Designing a minibinder against a MoaD/ThiS family protein

Our target is a MoaD/ThiS family protein from Nonomuraea, with this sequence: MATGKIRYWAAAKEAAGVAEEPFDALTLGELMTKITQNRTELARVVRRCSFLVDGTPVGRRPHDEVILGDGVTVEVLPPFAGG

The site spans several strands, the neighbouring loops and helix edges, and the C-terminal tail. We start from this 75-residue minibinder: DNEFERNKRLVLSPAYYNEFKRYAEKLGDEDALETFKNMLSSFKDELKSGSSEAEIMALMKLIIRFHAMIERRAQ

Co-folded model of the target and the binder:
Amino acid sequence: MATGKIRYWAAAKEAAGVAEEPFDALTLGELMTKITQNRTELARVVRRCSFLVDGTPVGRRPHDEVILGDGVTVEVLPPFAGG
Amino acid sequence: DNEFERNKRLVLSPAYYNEFKRYAEKLGDEDALETFKNMLSSFKDELKSGSSEAEIMALMKLIIRFHAMIERRAQ
């Protein structure tokens, strides 16, 4: 069973309503589905966010291919506002 | 001064950003530069919103580790 915590920063934290929460998911894709259920505003914000898995950027990898190990920390970073 | 204030001064310095930009450009890693900008933007937002020192310190440490990782790759 893969368990970890997800941390939200800035606008993502406001949309999530918490700074961090535990999760149970095997891939980033599964995690995204779980955190956005019944959270319309978070679902909107997350589409524009970048993610770190234990400090390493996910980049352009398909989220369903990103395997989450037990004890992982996932960071949710909204895009910079632009100049 | 303390670790929090030293880290804040470092992370906010234009020289620190310019170093990262130079490393990311040397590597041709546009995603790294975008990620760093996103981290800095979130950091500034957390400062303005009055987040706890512990939360802000966690983000500063994440930024500093990421900077060091990209620097090592560019060596």

Its third and fourth helices face the target. Every structure and outcome here comes from a computer prediction, with nothing measured at the bench. Each design makes two changes to the best binder so far, which we call the reference.

We begin with Glu46Met and Ala58Trp, which are predicted to weaken binding greatly. In the reference, Glu46 on helix 3 lies against target Trp9, hydrogen-bonds to the Ala10 backbone and forms a salt bridge with Lys13. Methionine cannot replace those polar interactions, and tryptophan adds bulk on helix 4. Either might be responsible, but the variant cannot be placed reliably on the target.

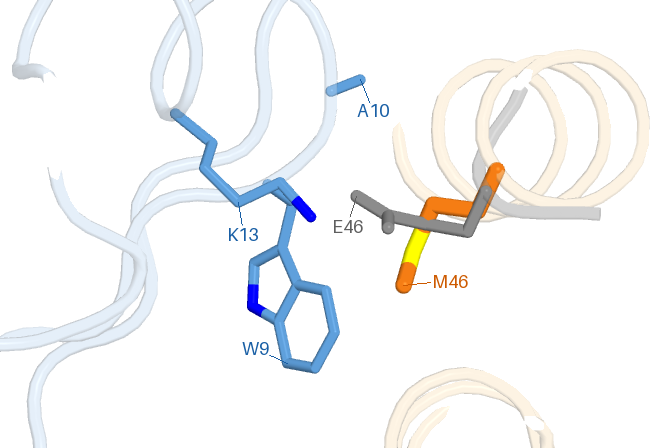
Glu46Met, with the old side chain in gray, the new one in orange, and target Trp9, Ala10 and Lys13 in blue. Only one of the repeated predictions is pictured each time, with dashes for its possible hydrogen bonds; the text follows the consensus of the predictions, so the two can differ.

With Ala58Leu and Phe66Ser, both on helix 4, predicted affinity goes up. Alanine hardly reaches target Arg7 and Trp9, whereas leucine rests against both, plausibly filling spare room. Serine gives up the phenylalanine's contact with target Pro57, while binder Glu30 gains a salt bridge to target Arg60. We cannot divide the credit, and both changes enter the reference.

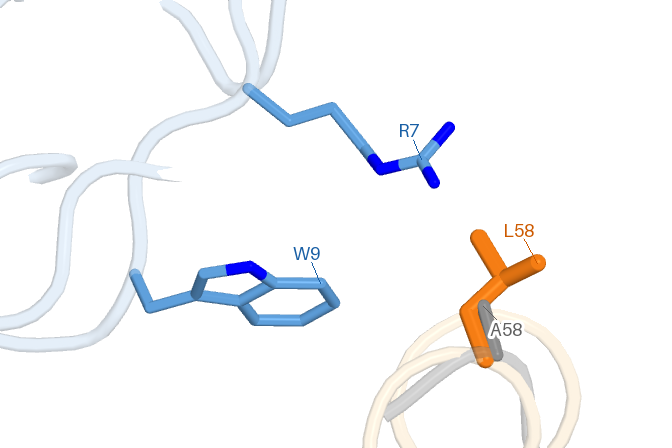
Ala58Leu beside target Arg7 and Trp9.

The modelled interaction of the Asn38His and Asp45Ala design gains strength over the reference. On helix 3, histidine keeps asparagine's hydrogen bond to target Ser50, trades a backbone bond at Phe80 for one at Leu77, and adds packing against Ser50 and Leu77. A polar ring may suit this mixed surface, though removing aspartate's charge beside target Ala10 could also help. Both changes carry forward.

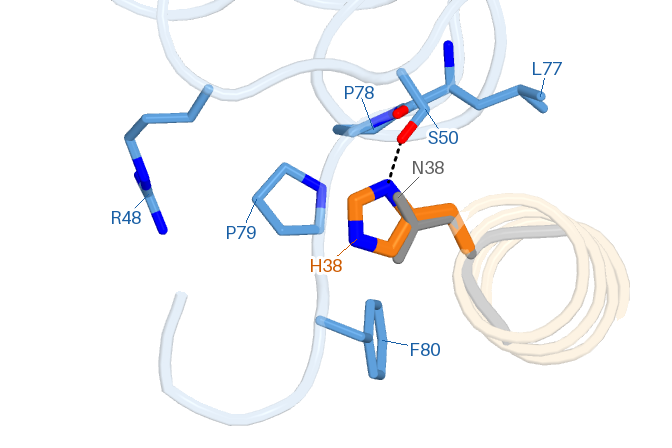
Asn38His among target Ser50, Leu77, Pro78, Pro79 and Phe80.

Ser51Tyr with Glu55Gln is worth a look, because it severely impairs predicted binding. Glutamine on helix 4 leans on target Trp9 but loses glutamate's salt bridge to Lys13, and the tyrosine, in the preceding loop, finds no lasting partner. The cost may come from an uncompensated loss of charge pairing or from disturbing the loop.

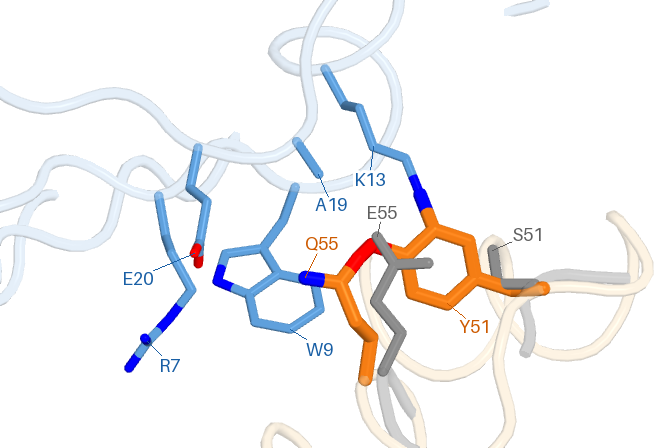
Glu55Gln and Ser51Tyr near target Arg7, Trp9 and Lys13.

Asn18Asp and Thr35Ile in the binder are expected to weaken binding. Position 18, on helix 2, stays off the interface. On helix 3, threonine sits against target Ser50, Leu52 and Pro57, and isoleucine also reaches Phe51 and Leu77. However, binder His38 loses its hold on target Leu77, so the larger side chain may be crowding its neighbour.

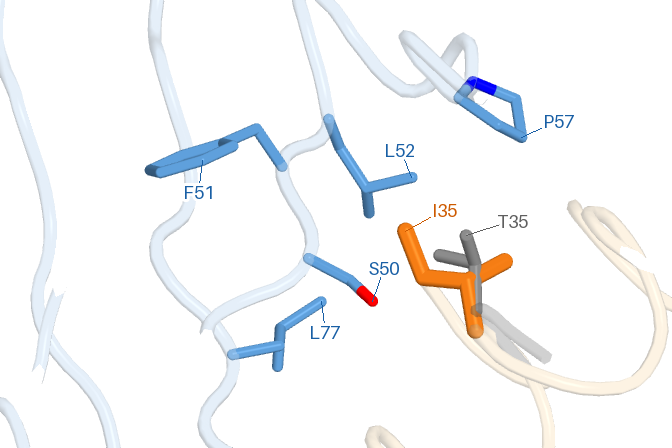
Thr35Ile with target Ser50, Phe51, Leu52, Pro57 and Leu77.

Predicted affinity for Ser41Tyr with Ser51Glu falls steeply. The tyrosine on helix 3 extends serine's contact with target Phe80 to Pro79 and Ala81, and the loop glutamate pairs with target Lys13. These contacts look attractive and do not explain the result.

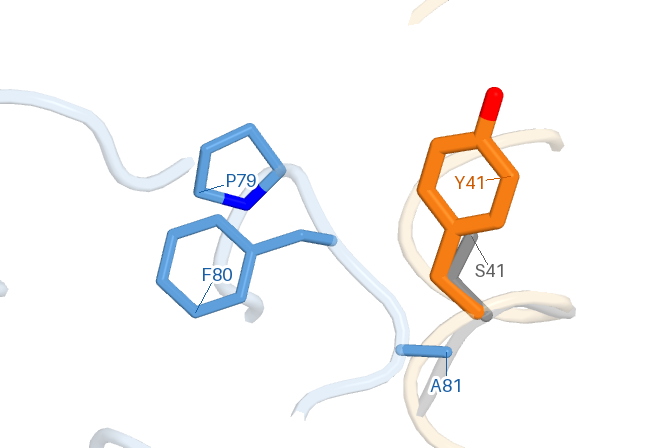
Ser41Tyr beside target Pro79, Phe80 and Ala81.

With Asp31Val and Leu58Lys, the computed interaction loses strength against the reference. Aspartate on helix 3 holds target Arg60 through a salt bridge and a backbone hydrogen bond, and valine can make neither. Lysine finds a salt bridge with target Glu20 but brings its positive charge close to Arg7. Unfavorable electrostatics could matter at either position.

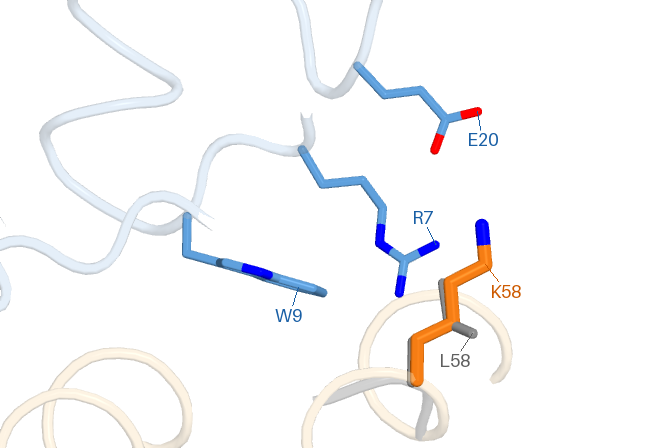
Leu58Lys with target Arg7, Trp9 and Glu20.

Ala32Ser with Ala45Trp deserves a look, because it improves predicted binding. Both lie on helix 3. Position 32 only grazes target Pro57, before and after. Tryptophan, though, settles against target Ala10 and Ala81, where alanine scarcely reached Ala10. Covering that nonpolar surface is the likelier explanation, and the pair joins the reference.

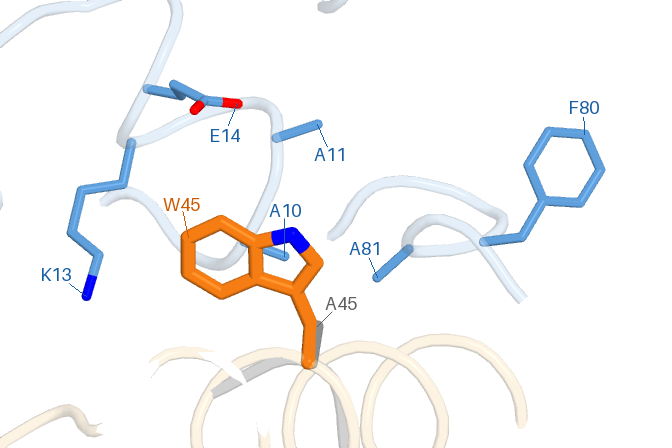
Ala45Trp near target Ala10, Phe80 and Ala81.

Asp31Thr and Leu59Asp are predicted to weaken binding drastically. Threonine removes the charge that paired with target Arg60, and aspartate puts a charge on helix 4 where leucine lay against target Trp9. Burying a carboxylate is usually costly, but with no dependable structure for this complex, that remains an inference.

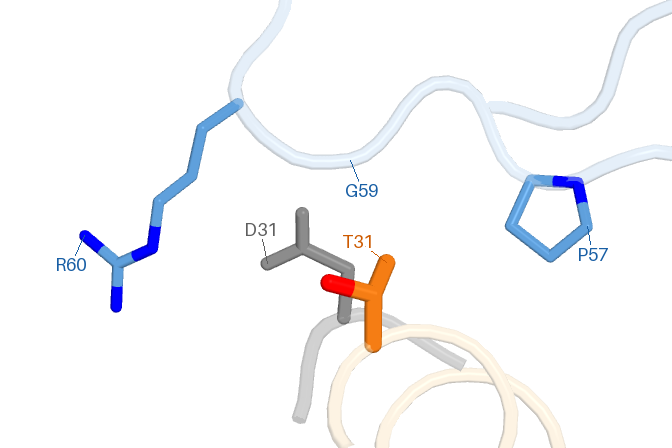
Asp31Thr with target Pro57, Gly59 and Arg60.

For Glu30Pro with Glu46Asp, predicted affinity goes far down. Again, no trustworthy arrangement emerges. Proline cannot pair with target Arg60 and may distort helix 3. Aspartate keeps glutamate's charge but is one carbon shorter, perhaps too short to reach both the target's Ala10 backbone and Lys13.

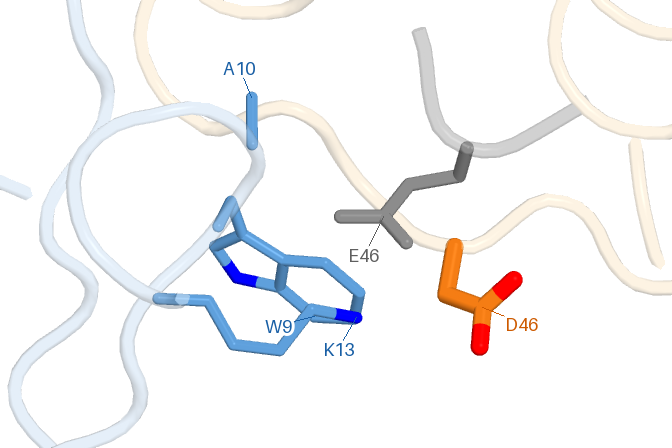
Glu46Asp, with the variant laid onto the earlier design's pose, beside target Trp9, Ala10 and Lys13.

The modelled interaction of the Trp45Met and Leu59Phe design is much weaker than the reference's. Methionine still meets target Ala10 but lets go of Ala81. Phenylalanine keeps target Trp9 and reaches Leu77, whose backbone loses its hydrogen bond with binder His38. Reduced coverage and crowding are both plausible causes.

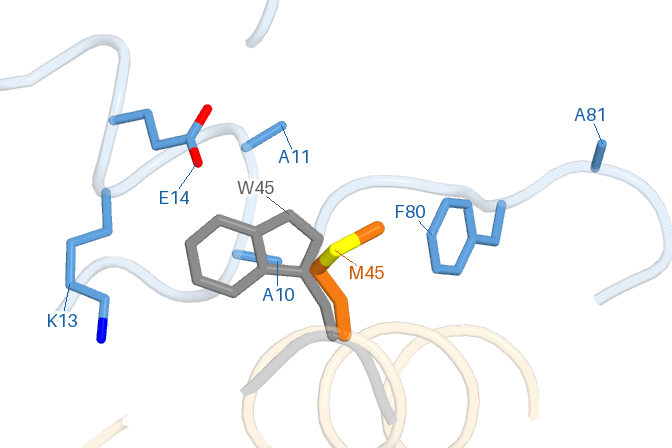
Trp45Met near target Ala10, Phe80 and Ala81.

Now consider Glu55Leu with Leu59Met, which impairs predicted binding. Both new side chains touch target Trp9, as binder Leu59 did, but position 55 loses its salt bridge to target Lys13. A little extra nonpolar contact seems not to repay that loss, although methionine's flexibility may contribute too.

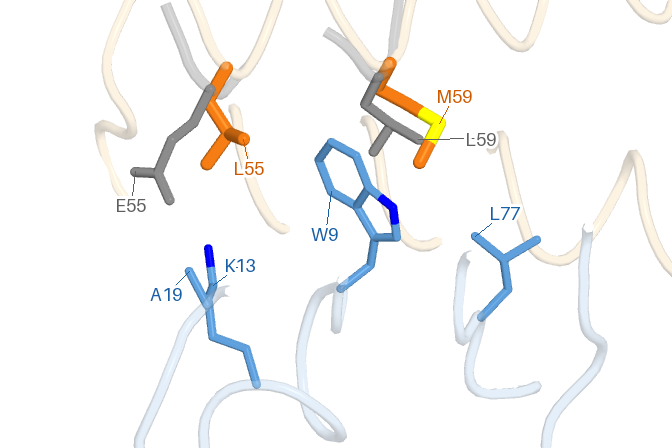
Glu55Leu and Leu59Met with target Trp9, Lys13, Ala19 and Leu77.

His38Gln and Leu62Val in the binder weaken computed binding. Glutamine preserves the hydrogen bond to target Ser50 and the contact with Pro79, but releases Leu77 and Pro78. On helix 4, the shorter valine only brushes target Leu52 and Glu75, where leucine sat snugly. The interface appears to loosen with nothing gained in return.

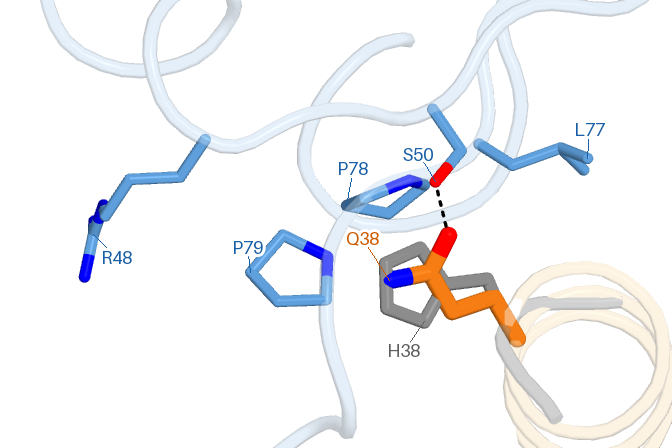
His38Gln among target Ser50, Leu77, Pro78 and Pro79.

Predicted affinity for Trp45Phe with Glu46Arg drops sharply. Phenylalanine meets target Phe80 instead of Ala10 and Ala81. Arginine reverses the charge at position 46, losing the bonds to target Lys13 and the Ala10 backbone. Binder His38 also parts from target Ser50, which suggests the disturbance spreads along helix 3.

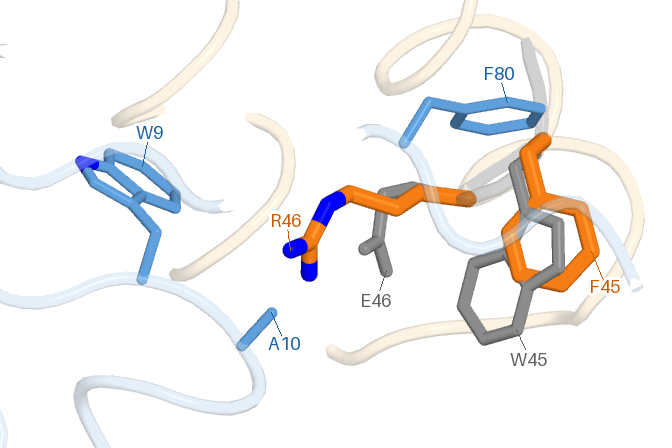
Trp45Phe and Glu46Arg, with the old binder laid onto the new pose, beside target Trp9, Ala10 and Phe80.

With His38Ala and Glu55Tyr, the modelled interaction roughly keeps the strength of the reference. Alanine gives up histidine's hydrogen bonds and close packing. Tyrosine forfeits the salt bridge but lies against target Arg7, Trp9, Lys13 and Ala19, and hydrogen-bonds to the backbone of Tyr8 and Ala19. A gain in one place may offset a loss in the other. The reference stays as it is.

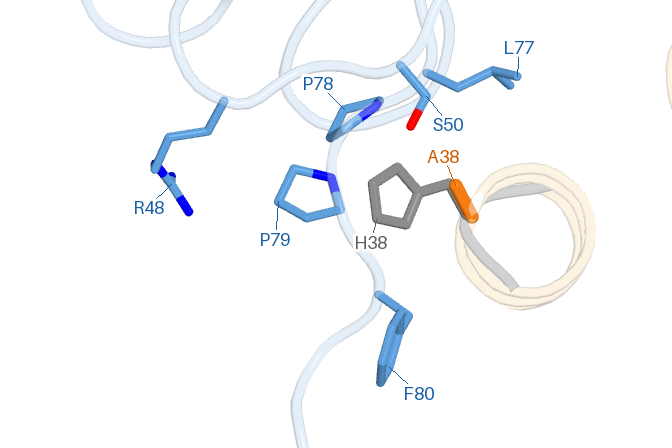
His38Ala among target Ser50, Leu77, Pro78, Pro79 and Phe80.

Thr35Ala with Leu59Phe merits attention, because it greatly impairs predicted binding. Alanine retains target Pro57 but loses Ser50 and Leu52, while phenylalanine again spans target Trp9 and Leu77. Both designs containing Leu59Phe fare much worse, hinting that the ring fits poorly, though it is never tested alone.

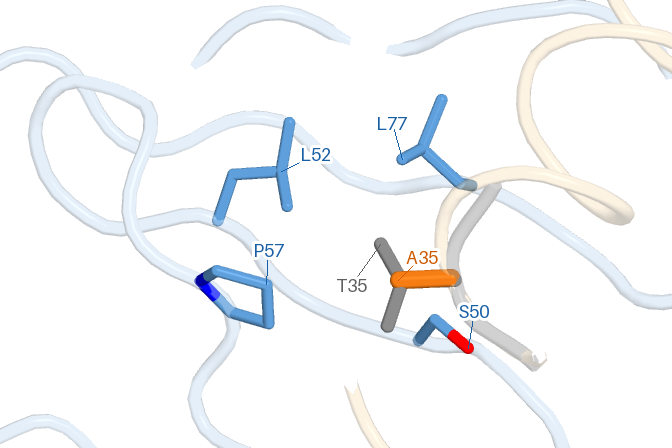
Thr35Ala with target Ser50, Leu52, Pro57 and Leu77.

The best design is therefore the eighth, which is predicted to bind far better than the start, with a confidently modelled interface. It carries Ala32Ser, Asn38His, Asp45Trp, Ala58Leu and Phe66Ser: DNEFERNKRLVLSPAYYNEFKRYAEKLGDEDSLETFKHMLSSFKWELKSGSSEAEIMLLMKLIIRSHAMIERRAQ

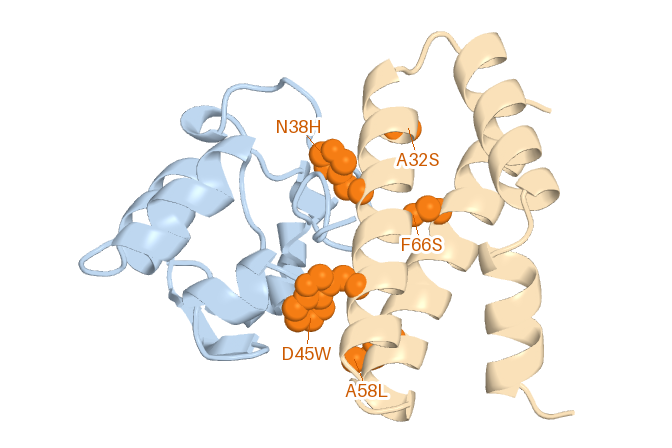
The final complex, with the target in pale blue, the binder in pale orange, and side chains that differ from the start as orange spheres.

So what does this target want? Because changes came in pairs, our reading of each position is provisional. On binder helix 3, the predictions favor acidic residues at 30 and 31 facing target Arg60, a modest threonine at 35, and a histidine at 38 that both packs and hydrogen-bonds. They favor tryptophan at 45 across target Ala10 and Ala81, and glutamate at 46 reaching the target's Ala10 backbone and Lys13.

On binder helix 4, they favor leucines at 58 and 59 around target Trp9, and another at 62 against target Leu52. Position 55 suits glutamate, with tyrosine a possible alternative. They argue against replacing binder Glu46, putting charge at 58 or 59, placing a ring at 59, or enlarging binder Ser51. Extra contacts alone are no guarantee of better predicted binding.